A glutamate at the start of a short helix stood out on this CRM domain-containing protein, with several side chains of the starting nanobody gathered around it. The structures and rankings described here all came from computation, so every verdict on binding is a prediction and none is a measurement.

Target: MPLTNEQKKQYKSIGHDLKPVLIVAGNGLTEGVLVELERALADHELIKVEIRSEDREARAEAIAGLCKAGRAELVQTIGKKALIYRRNPQPNKQLSNIHRYK

Starting nanobody: EVQLVESGGGLVQPGGSLRLSCAASGFTLRYNIMAWFRQAPGKEREGVSGIFPALGYTYYADSVKGRFTISSDNAKNTVYLQMNSLRPEDTAVYYCARKDYKRTGRRVEEQRTYWGKGTLVTVSS

A model of the two together, with the target as the first chain:
């Protein structure tokens, strides 16, 4: 179920202080990136990723690919960073960025 | 202990089909990159296809796209490679592999690959 506009606003606020946990570089969506993407989404639900490309169009494609591959929703882009979200039905409340920020 | 056991190889005519199986033990298939590689006589081992079951992500070498399908059964801890429209150039020993990665800071690097013993596929008249 897609995020509501109010949920996106809330998640953007949470995301403001998050540091990127994953870098996607010139190799794009490598197997290693996919493994870490899954671990980060499962643990934290809301994560910030950094796309190290000077090409704005290439960055947009990489973000779309991450979201598709991770079955995640794009919340926000800021420069070379993207905030993405995937709900974990059984979250670890100590690791989830949604639950530990009450 | 990580073990990978391939089966399903054999002799088949061009245009035929085979289904390879890789029974995995010692780890949970779902959270690991699994791949098929092949090595023809006198050639270097090459990647054929891979799967990351947790995300439902699959990929294929250009030479096999549209003809080969990788899949997994997490309950049976088994990876499959369905090979259709086989050609003589597909003749090789096929290996199942688990590819491990480690995180160094915010980057990810290959660490180790676990290999099965291989299963021979021969495509010939």

Residues are numbered sequentially along each chain, without an antibody numbering scheme. The glutamate was target E31, which formed a salt bridge with binder K99 and hydrogen bonds with binder Y59 and Y101. Along the same helix, target L34, V35 and E38 lay against the nanobody's CDR2 loop, while CDR3 reached past target G32 and E36 to the strand carrying I23. Each mutant was built on the current lead, at first the starting nanobody, and compared with it.

## Mutant 1: P53S and G56D

With P53S and G56D in CDR2, the nanobody ranked better. Neither the proline nor the serine at 53 had a steady contact with the target. G56 had none either, but D56 formed a salt bridge with R71 on a target loop. That charge pairing was the likeliest source of the gain, although removing a proline may also have altered the binder's loop. Both changes were carried forward.

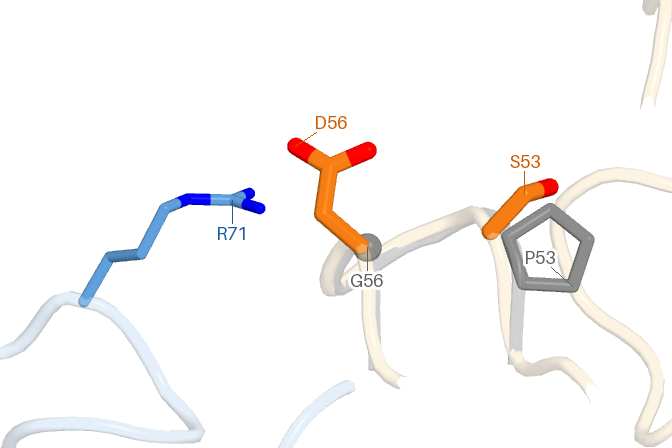
G56D and P53S near target R71, with old side chains in gray, new ones in orange and target residues in blue. Dashes in these pictures mark polar contacts in a single prediction; some don't hold up in repeat predictions, and the text doesn't count them.

## Mutant 2: R106L

R106L, alone in CDR3, ranked better. The arginine had rested on target V21, L22 and I23 and made a salt bridge with E50, but it also sat near the positive target R52. Leucine kept that packing and the backbone hydrogen bond to I23, and added contact with P20. Binder R103 also gained a hydrogen bond to the backbone of target V21. A neutral, hydrophobic side chain apparently suited this patch well enough to outweigh the lost salt bridge, and L106 joined the current lead.

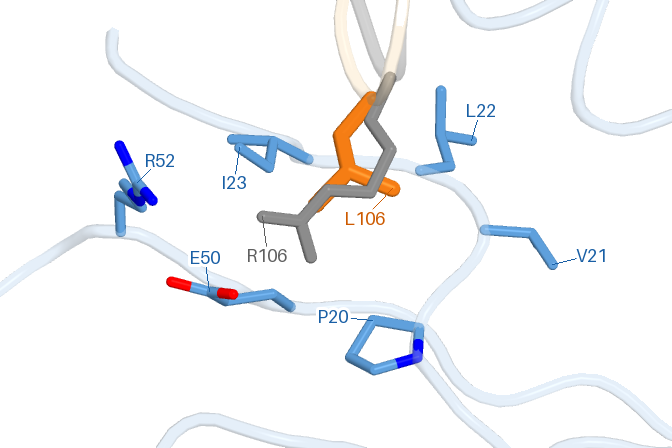
R106L beside target P20, V21, L22, I23, E50 and R52.

## Mutant 3: A54G and R107N

Combining A54G with R107N produced a mutant that ranked far worse. Binder A54 had leaned on target E38, whereas glycine only grazed E38 and R71. N107 removed a positive charge near target R52 but hardly reached I23, and binder L106 lost contact with target L22. Thinner packing and a more flexible CDR2 may have outweighed any relief of repulsion. Neither change was kept.

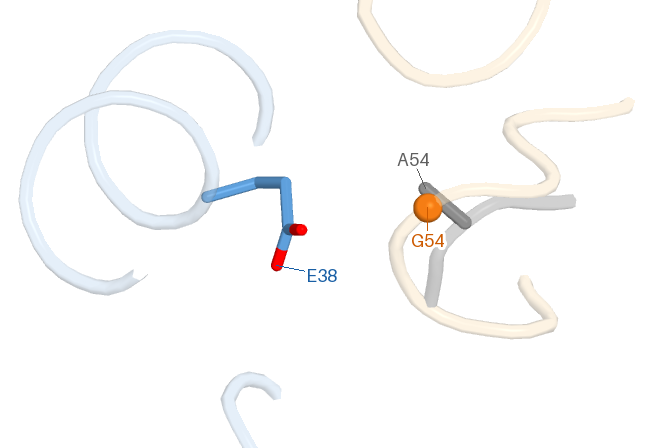
A54G next to target E38.

## Mutant 4: Y59S and T113I

The pair Y59S and T113I ranked better. Binder Y59 had packed against target E31 and hydrogen-bonded to it, while serine scarcely touched it. Position 113 had no steady target contact before or after, and binder R103 lost its bond to the backbone of target V21. The contacts did not explain the gain, but they showed that this tyrosine's bond to E31 could be spared. Both changes entered the current lead.

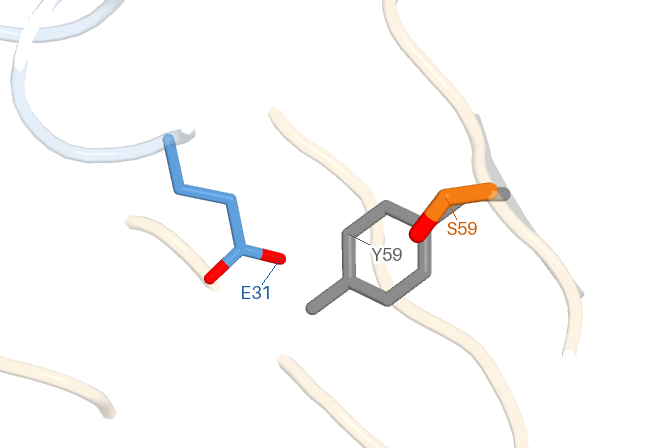
Y59S next to target E31.

## Mutant 5: R107Y and Q111S

R107Y and Q111S left the ranking about the same. In the current lead, neither CDR3 position contacted the target steadily. Y107 settled against target I23 and hydrogen-bonded to R52, S111 stayed out of contact, and the backbone of binder A54 gained a hydrogen bond to target R71. Extra contacts did not amount to a better prediction, so the current lead stood.

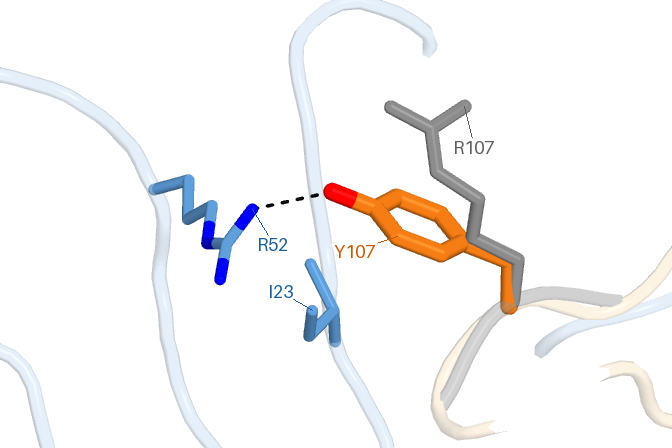
R107Y beside target I23 and R52.

## Mutant 6: L55F and V108I

Enlarging two hydrophobic side chains, through L55F and V108I, gave a design that ranked worse. F55 kept the leucine's contacts with target L34, E38, A69 and G70 and also reached L37. I108 lay on target G32 and E36, as valine had. Elsewhere, binder Y31 met target E38, but D56 lost its salt bridge with target R71 and L106 lost its backbone bond to target I23. The added bulk may have nudged the nanobody away from those polar contacts. The pair was dropped.

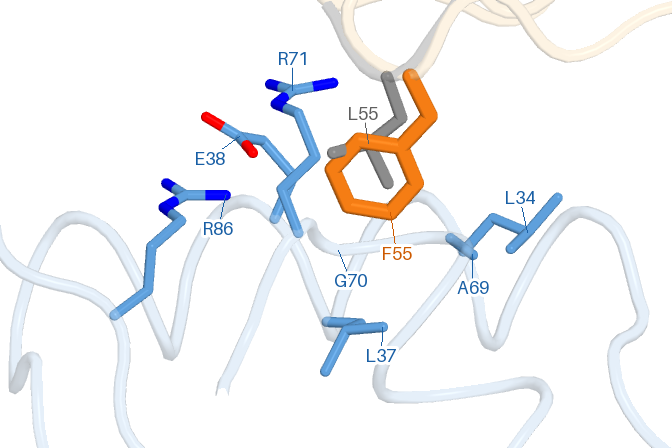
L55F among target L34, L37, E38, A69, G70, R71 and R86.

## Mutant 7: I33Y and L106F

The mutant carrying I33Y in CDR1 and L106F in CDR3 ranked worse. Binder I33 had covered target E31 and V35, but tyrosine touched only E31. F106 kept the backbone bond to target I23 and touched P20, yet lost L22, while binder R103 regained its bond to target V21. Either ring may have fitted less closely than the branched side chain it replaced, and neither was retained.

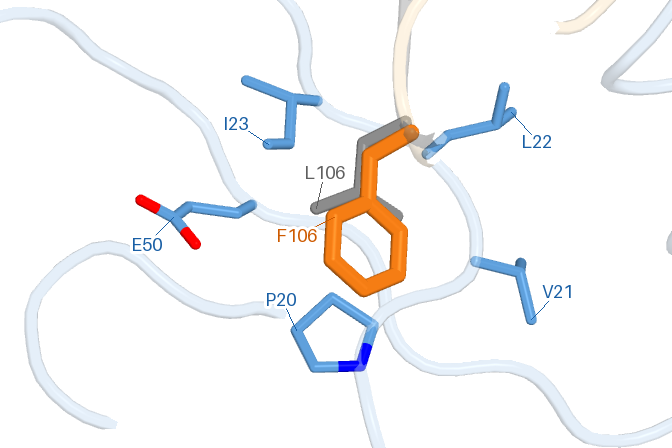
L106F beside target P20, V21, L22, I23 and E50.

## Mutant 8: F52L and Y101W

F52L together with Y101W ranked far worse, and no reliable binding pose emerged. Binder F52 had spanned target L34, V35 and E38, while Y101 had lain over target E31 and G32 and hydrogen-bonded to E31. Leucine offered a smaller surface, and tryptophan a bulkier ring without the hydroxyl. Either could have upset the fit against the helix, so the current lead kept its original residues.

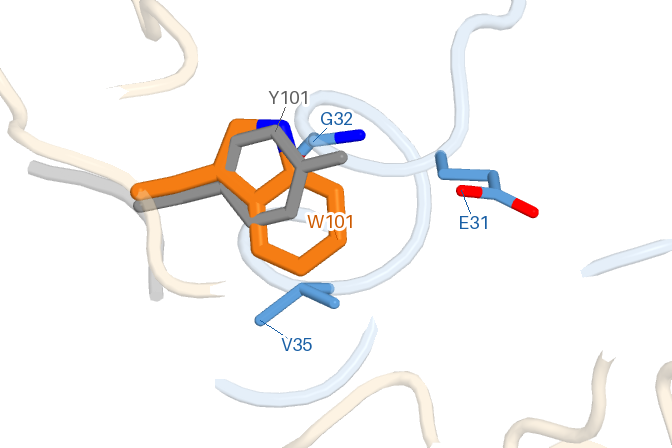
Y101W near target E31, G32 and V35.

## Mutant 9: Y57F and K99Y

Y57F and K99Y sent the design to a far worse rank, with no dependable pose. Binder Y57 had rested on target E31 and L34, and K99 had supplied the salt bridge to E31. Phenylalanine preserved the ring at 57, whereas tyrosine at 99 removed the glutamate's positive partner. That made K99Y the stronger suspect, though it was never tested alone. Both changes were discarded.

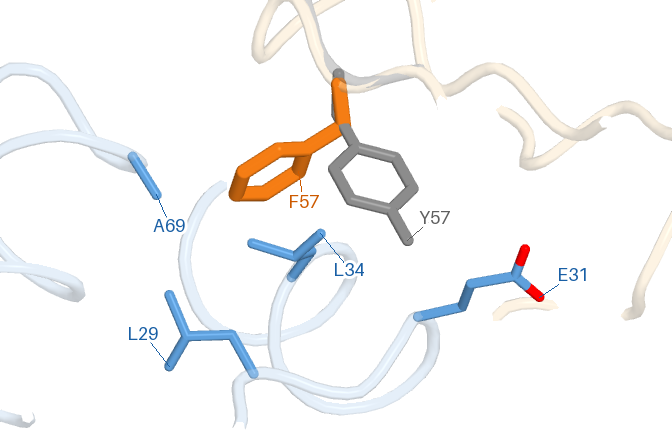
Y57F, laid onto the earlier design's pose, with target L29, E31, L34 and A69.

## Mutant 10: D56R and L106G

With D56R and L106G, the nanobody ranked worse. R56 replaced the salt bridge to target R71 with a nearby like charge. G106 kept the backbone bond to target I23, which needed no side chain, but gave up the leucine's packing. Other CDR3 contacts appeared, including binder Y101 on target V35 and R107 on target I23, but apparently did not compensate. D56 and L106 stayed.

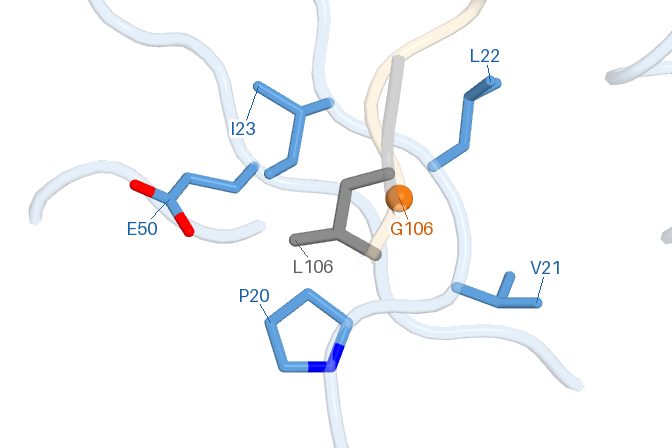
L106G beside target P20, V21, L22, I23 and E50.

## Mutant 11: D56Y and V108R

Introducing D56Y and V108R made the ranking far worse and left the pose uncertain. Tyrosine could not reproduce the salt bridge from binder D56 to target R71. Binder V108 had nestled against target G32 and E36, where the glycine allowed a close approach to the helix. Arginine may have been too long for that space, even with a glutamate nearby. Neither change went forward.

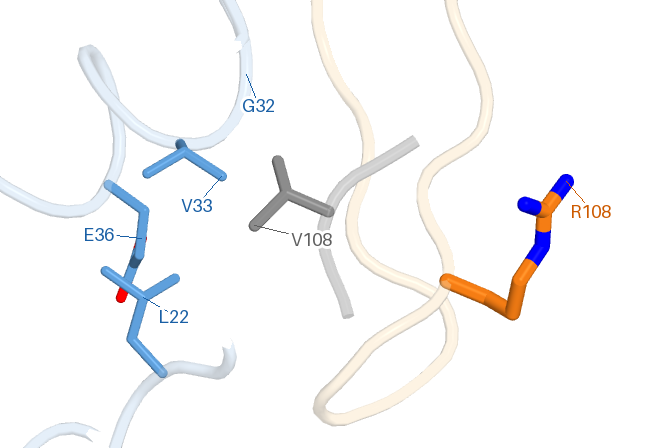
V108R, laid onto the earlier design's pose, with target L22, G32, V33 and E36.

## Mutant 12: L106F and V108N

L106F, this time paired with V108N, ranked worse. F106 touched only target I23, without the leucine's backbone bond or its contacts with V21 and L22. The polar N108 made no steady contact where valine had met target G32 and E36. CDR3 seemed to have loosened on both strand and helix, and the current lead was unchanged.

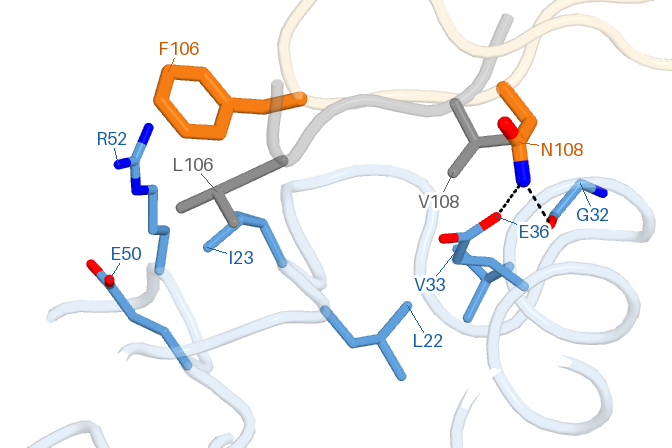
L106F and V108N with target L22, I23, G32, V33, E36, E50 and R52.

## Mutant 13: Y31L and G50A

Y31L in CDR1 and G50A in CDR2 yielded a mutant that ranked better. Binder position 31 had no steady target contact in either form, and A50 only brushed target E31, as glycine had. The contacts offered no explanation, though an effect on the nanobody's own loop shapes was possible. Both changes became part of the current lead.

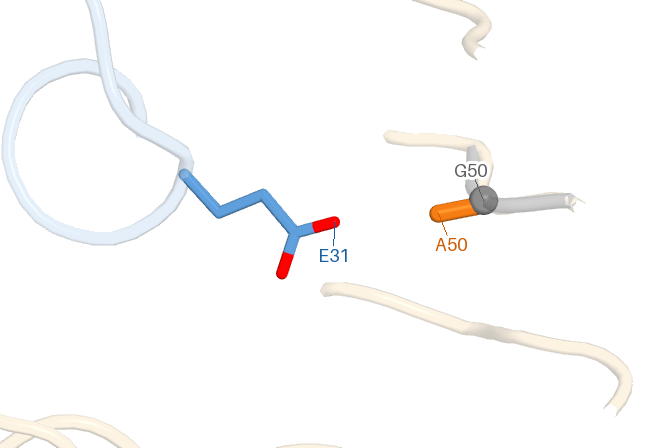
G50A near target E31.

## Mutant 14: Y57S and G105S

The serine substitutions Y57S and G105S ranked far worse, with no convincing pose. S57 lacked the ring that had covered target E31 and L34. Binder G105 had only skimmed target V21, but glycine may have permitted a backbone shape that positioned neighboring L106. The two effects could not be separated, and both changes were set aside.

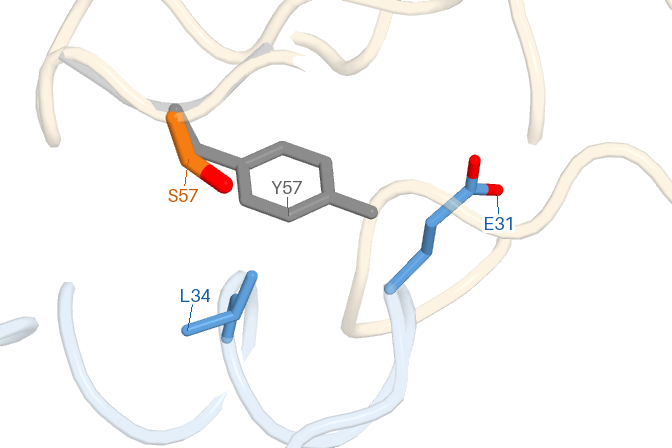
Y57S, laid onto the earlier design's pose, with target E31 and L34.

## Mutant 15: A50T and F52Y

A50T with F52Y ranked far worse. On contacts alone it looked promising: T50 gained a hydrogen bond to target E31, Y52 kept the phenylalanine's contacts with target L34, V35 and E38, and the backbone of binder A54 bonded to target R71. These did not account for the drop. Crowding, or the cost of burying a new hydroxyl, may have contributed. A50 and F52 remained.

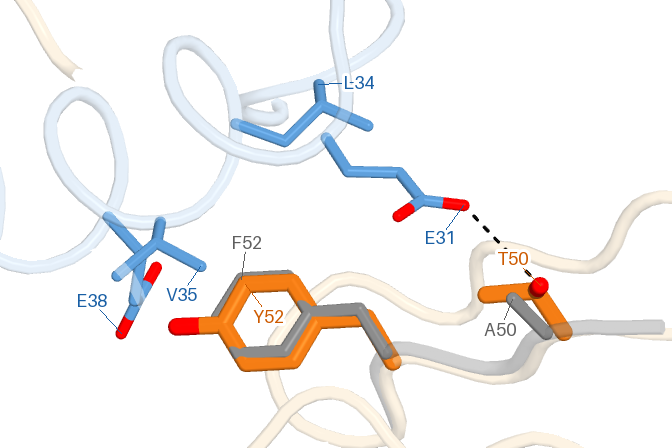
F52Y and A50T beside target E31, L34, V35 and E38.

## Mutant 16: F52I and V108K

When F52I was combined with V108K, the design ranked far worse and could not be placed confidently on the target. Isoleucine lacked the flat ring that had spanned target L34, V35 and E38. Lysine put a long, charged chain where valine had met target G32 and E36, echoing the earlier arginine. Either change could have been responsible, and neither was adopted.

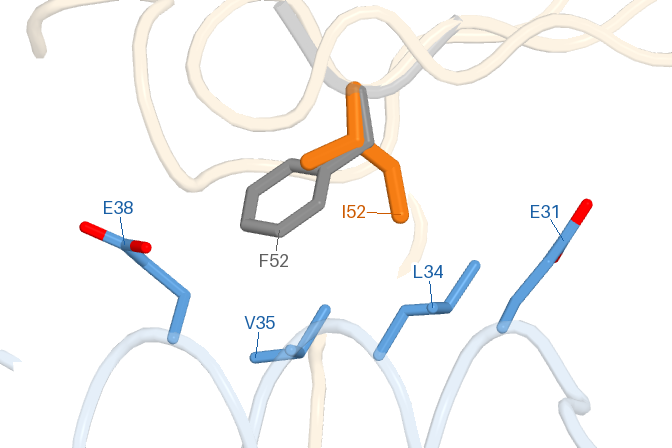
F52I, laid onto the earlier design's pose, with target E31, L34, V35 and E38.

## Mutant 17: A50Q and Y57M

A50Q and Y57M ranked far worse, leaving no trustworthy pose. Glutamine may have crowded the space beside target E31, as threonine perhaps had. Flexible methionine replaced the tyrosine ring that had rested on target E31 and L34. The current lead kept A50 and Y57.

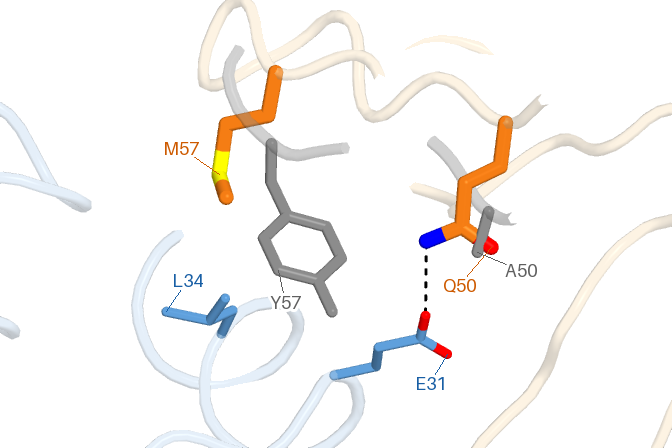
Y57M and A50Q near target E31 and L34.

## Mutant 18: Y101N

On its own, Y101N ranked far worse, and the predicted pose became unreliable. Asparagine could still donate a hydrogen bond, but probably lacked the reach to bond with target E31 and the surface to cover G32. This single change showed directly that binder position 101 mattered, and the tyrosine stayed.

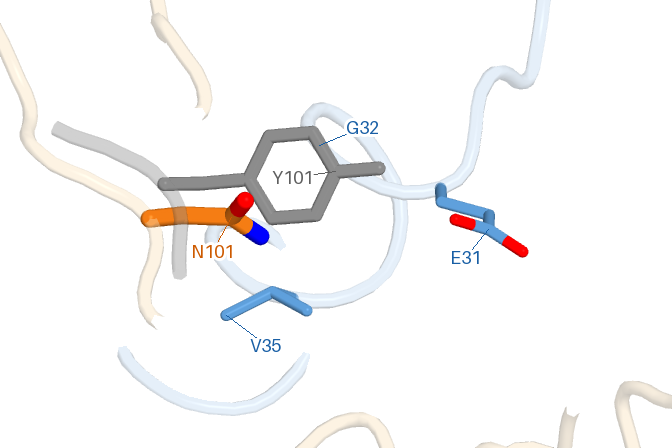
Y101N near target E31, G32 and V35.

## Mutant 19: F52Y and Y101S

F52Y paired with Y101S ranked far worse, again without a well-defined pose. Y52 added a hydroxyl to the ring that had faced target L34, V35 and E38, while S101 removed the ring over target E31 and G32. After the asparagine result, losing Y101 seemed a sufficient cause, although Y52 had also appeared in a poorly ranked mutant. Neither change was kept.

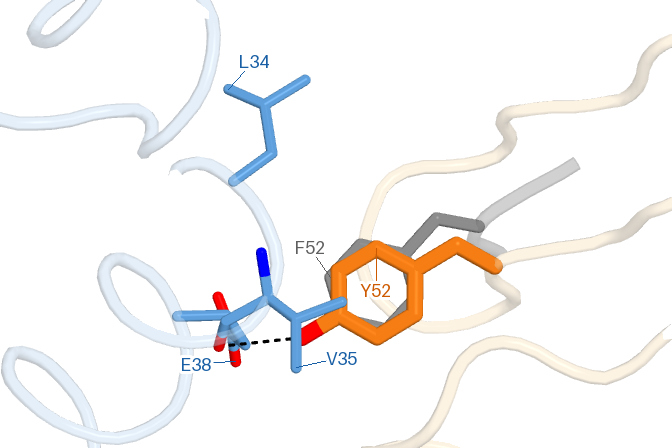
F52Y beside target L34, V35 and E38.

## The resulting design

The best design overall was mutant 13, carrying Y31L, G50A, P53S, G56D, Y59S, R106L and T113I. It ranked far better than the starting nanobody, and its interface was predicted with confidence.

Final nanobody: EVQLVESGGGLVQPGGSLRLSCAASGFTLRLNIMAWFRQAPGKEREGVSAIFSALDYTSYADSVKGRFTISSDNAKNTVYLQMNSLRPEDTAVYYCARKDYKRTGLRVEEQRIYWGKGTLVTVSS

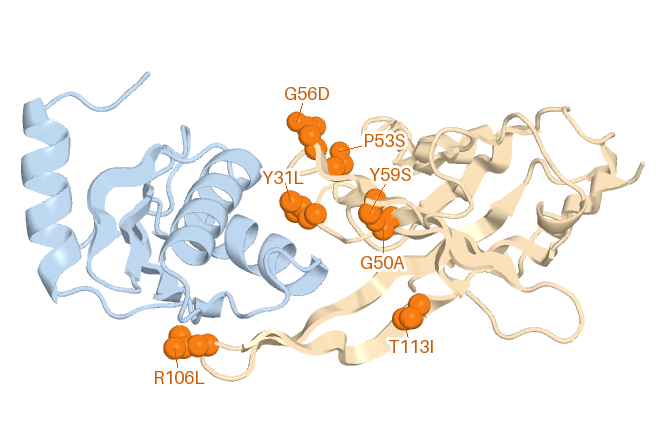
The final complex, with the target in pale blue, the binder in pale orange and side chains that differ from the start as orange spheres.

## What the predictions favored

Around target E31, the predictions favored a positive partner at binder position 99 and a tyrosine at 101 that could both hydrogen-bond and lie flat over G32. Along target L34, V35 and E38, they favored a close-fitting surface made of binder I33, F52, A54, L55 and Y57, with a small residue at 50. At the edges, they preferred an aspartate at 56 facing target R71, a leucine at 106 covering target V21 to I23 while its backbone bonded to I23, and a compact valine at 108 against target G32 and E36.

Designs ranked lower when they replaced the aromatic residues at binder positions 52, 57 or 101, put rings at 33, 55 or 106, set a positive charge against target R71, or placed long charged chains at 108. Only R106L and Y101N were tested singly, so the other preferences were inferred from paired changes. Overall, the predictions favored a snug fit and matched charges over added bulk or extra hydrogen bonds.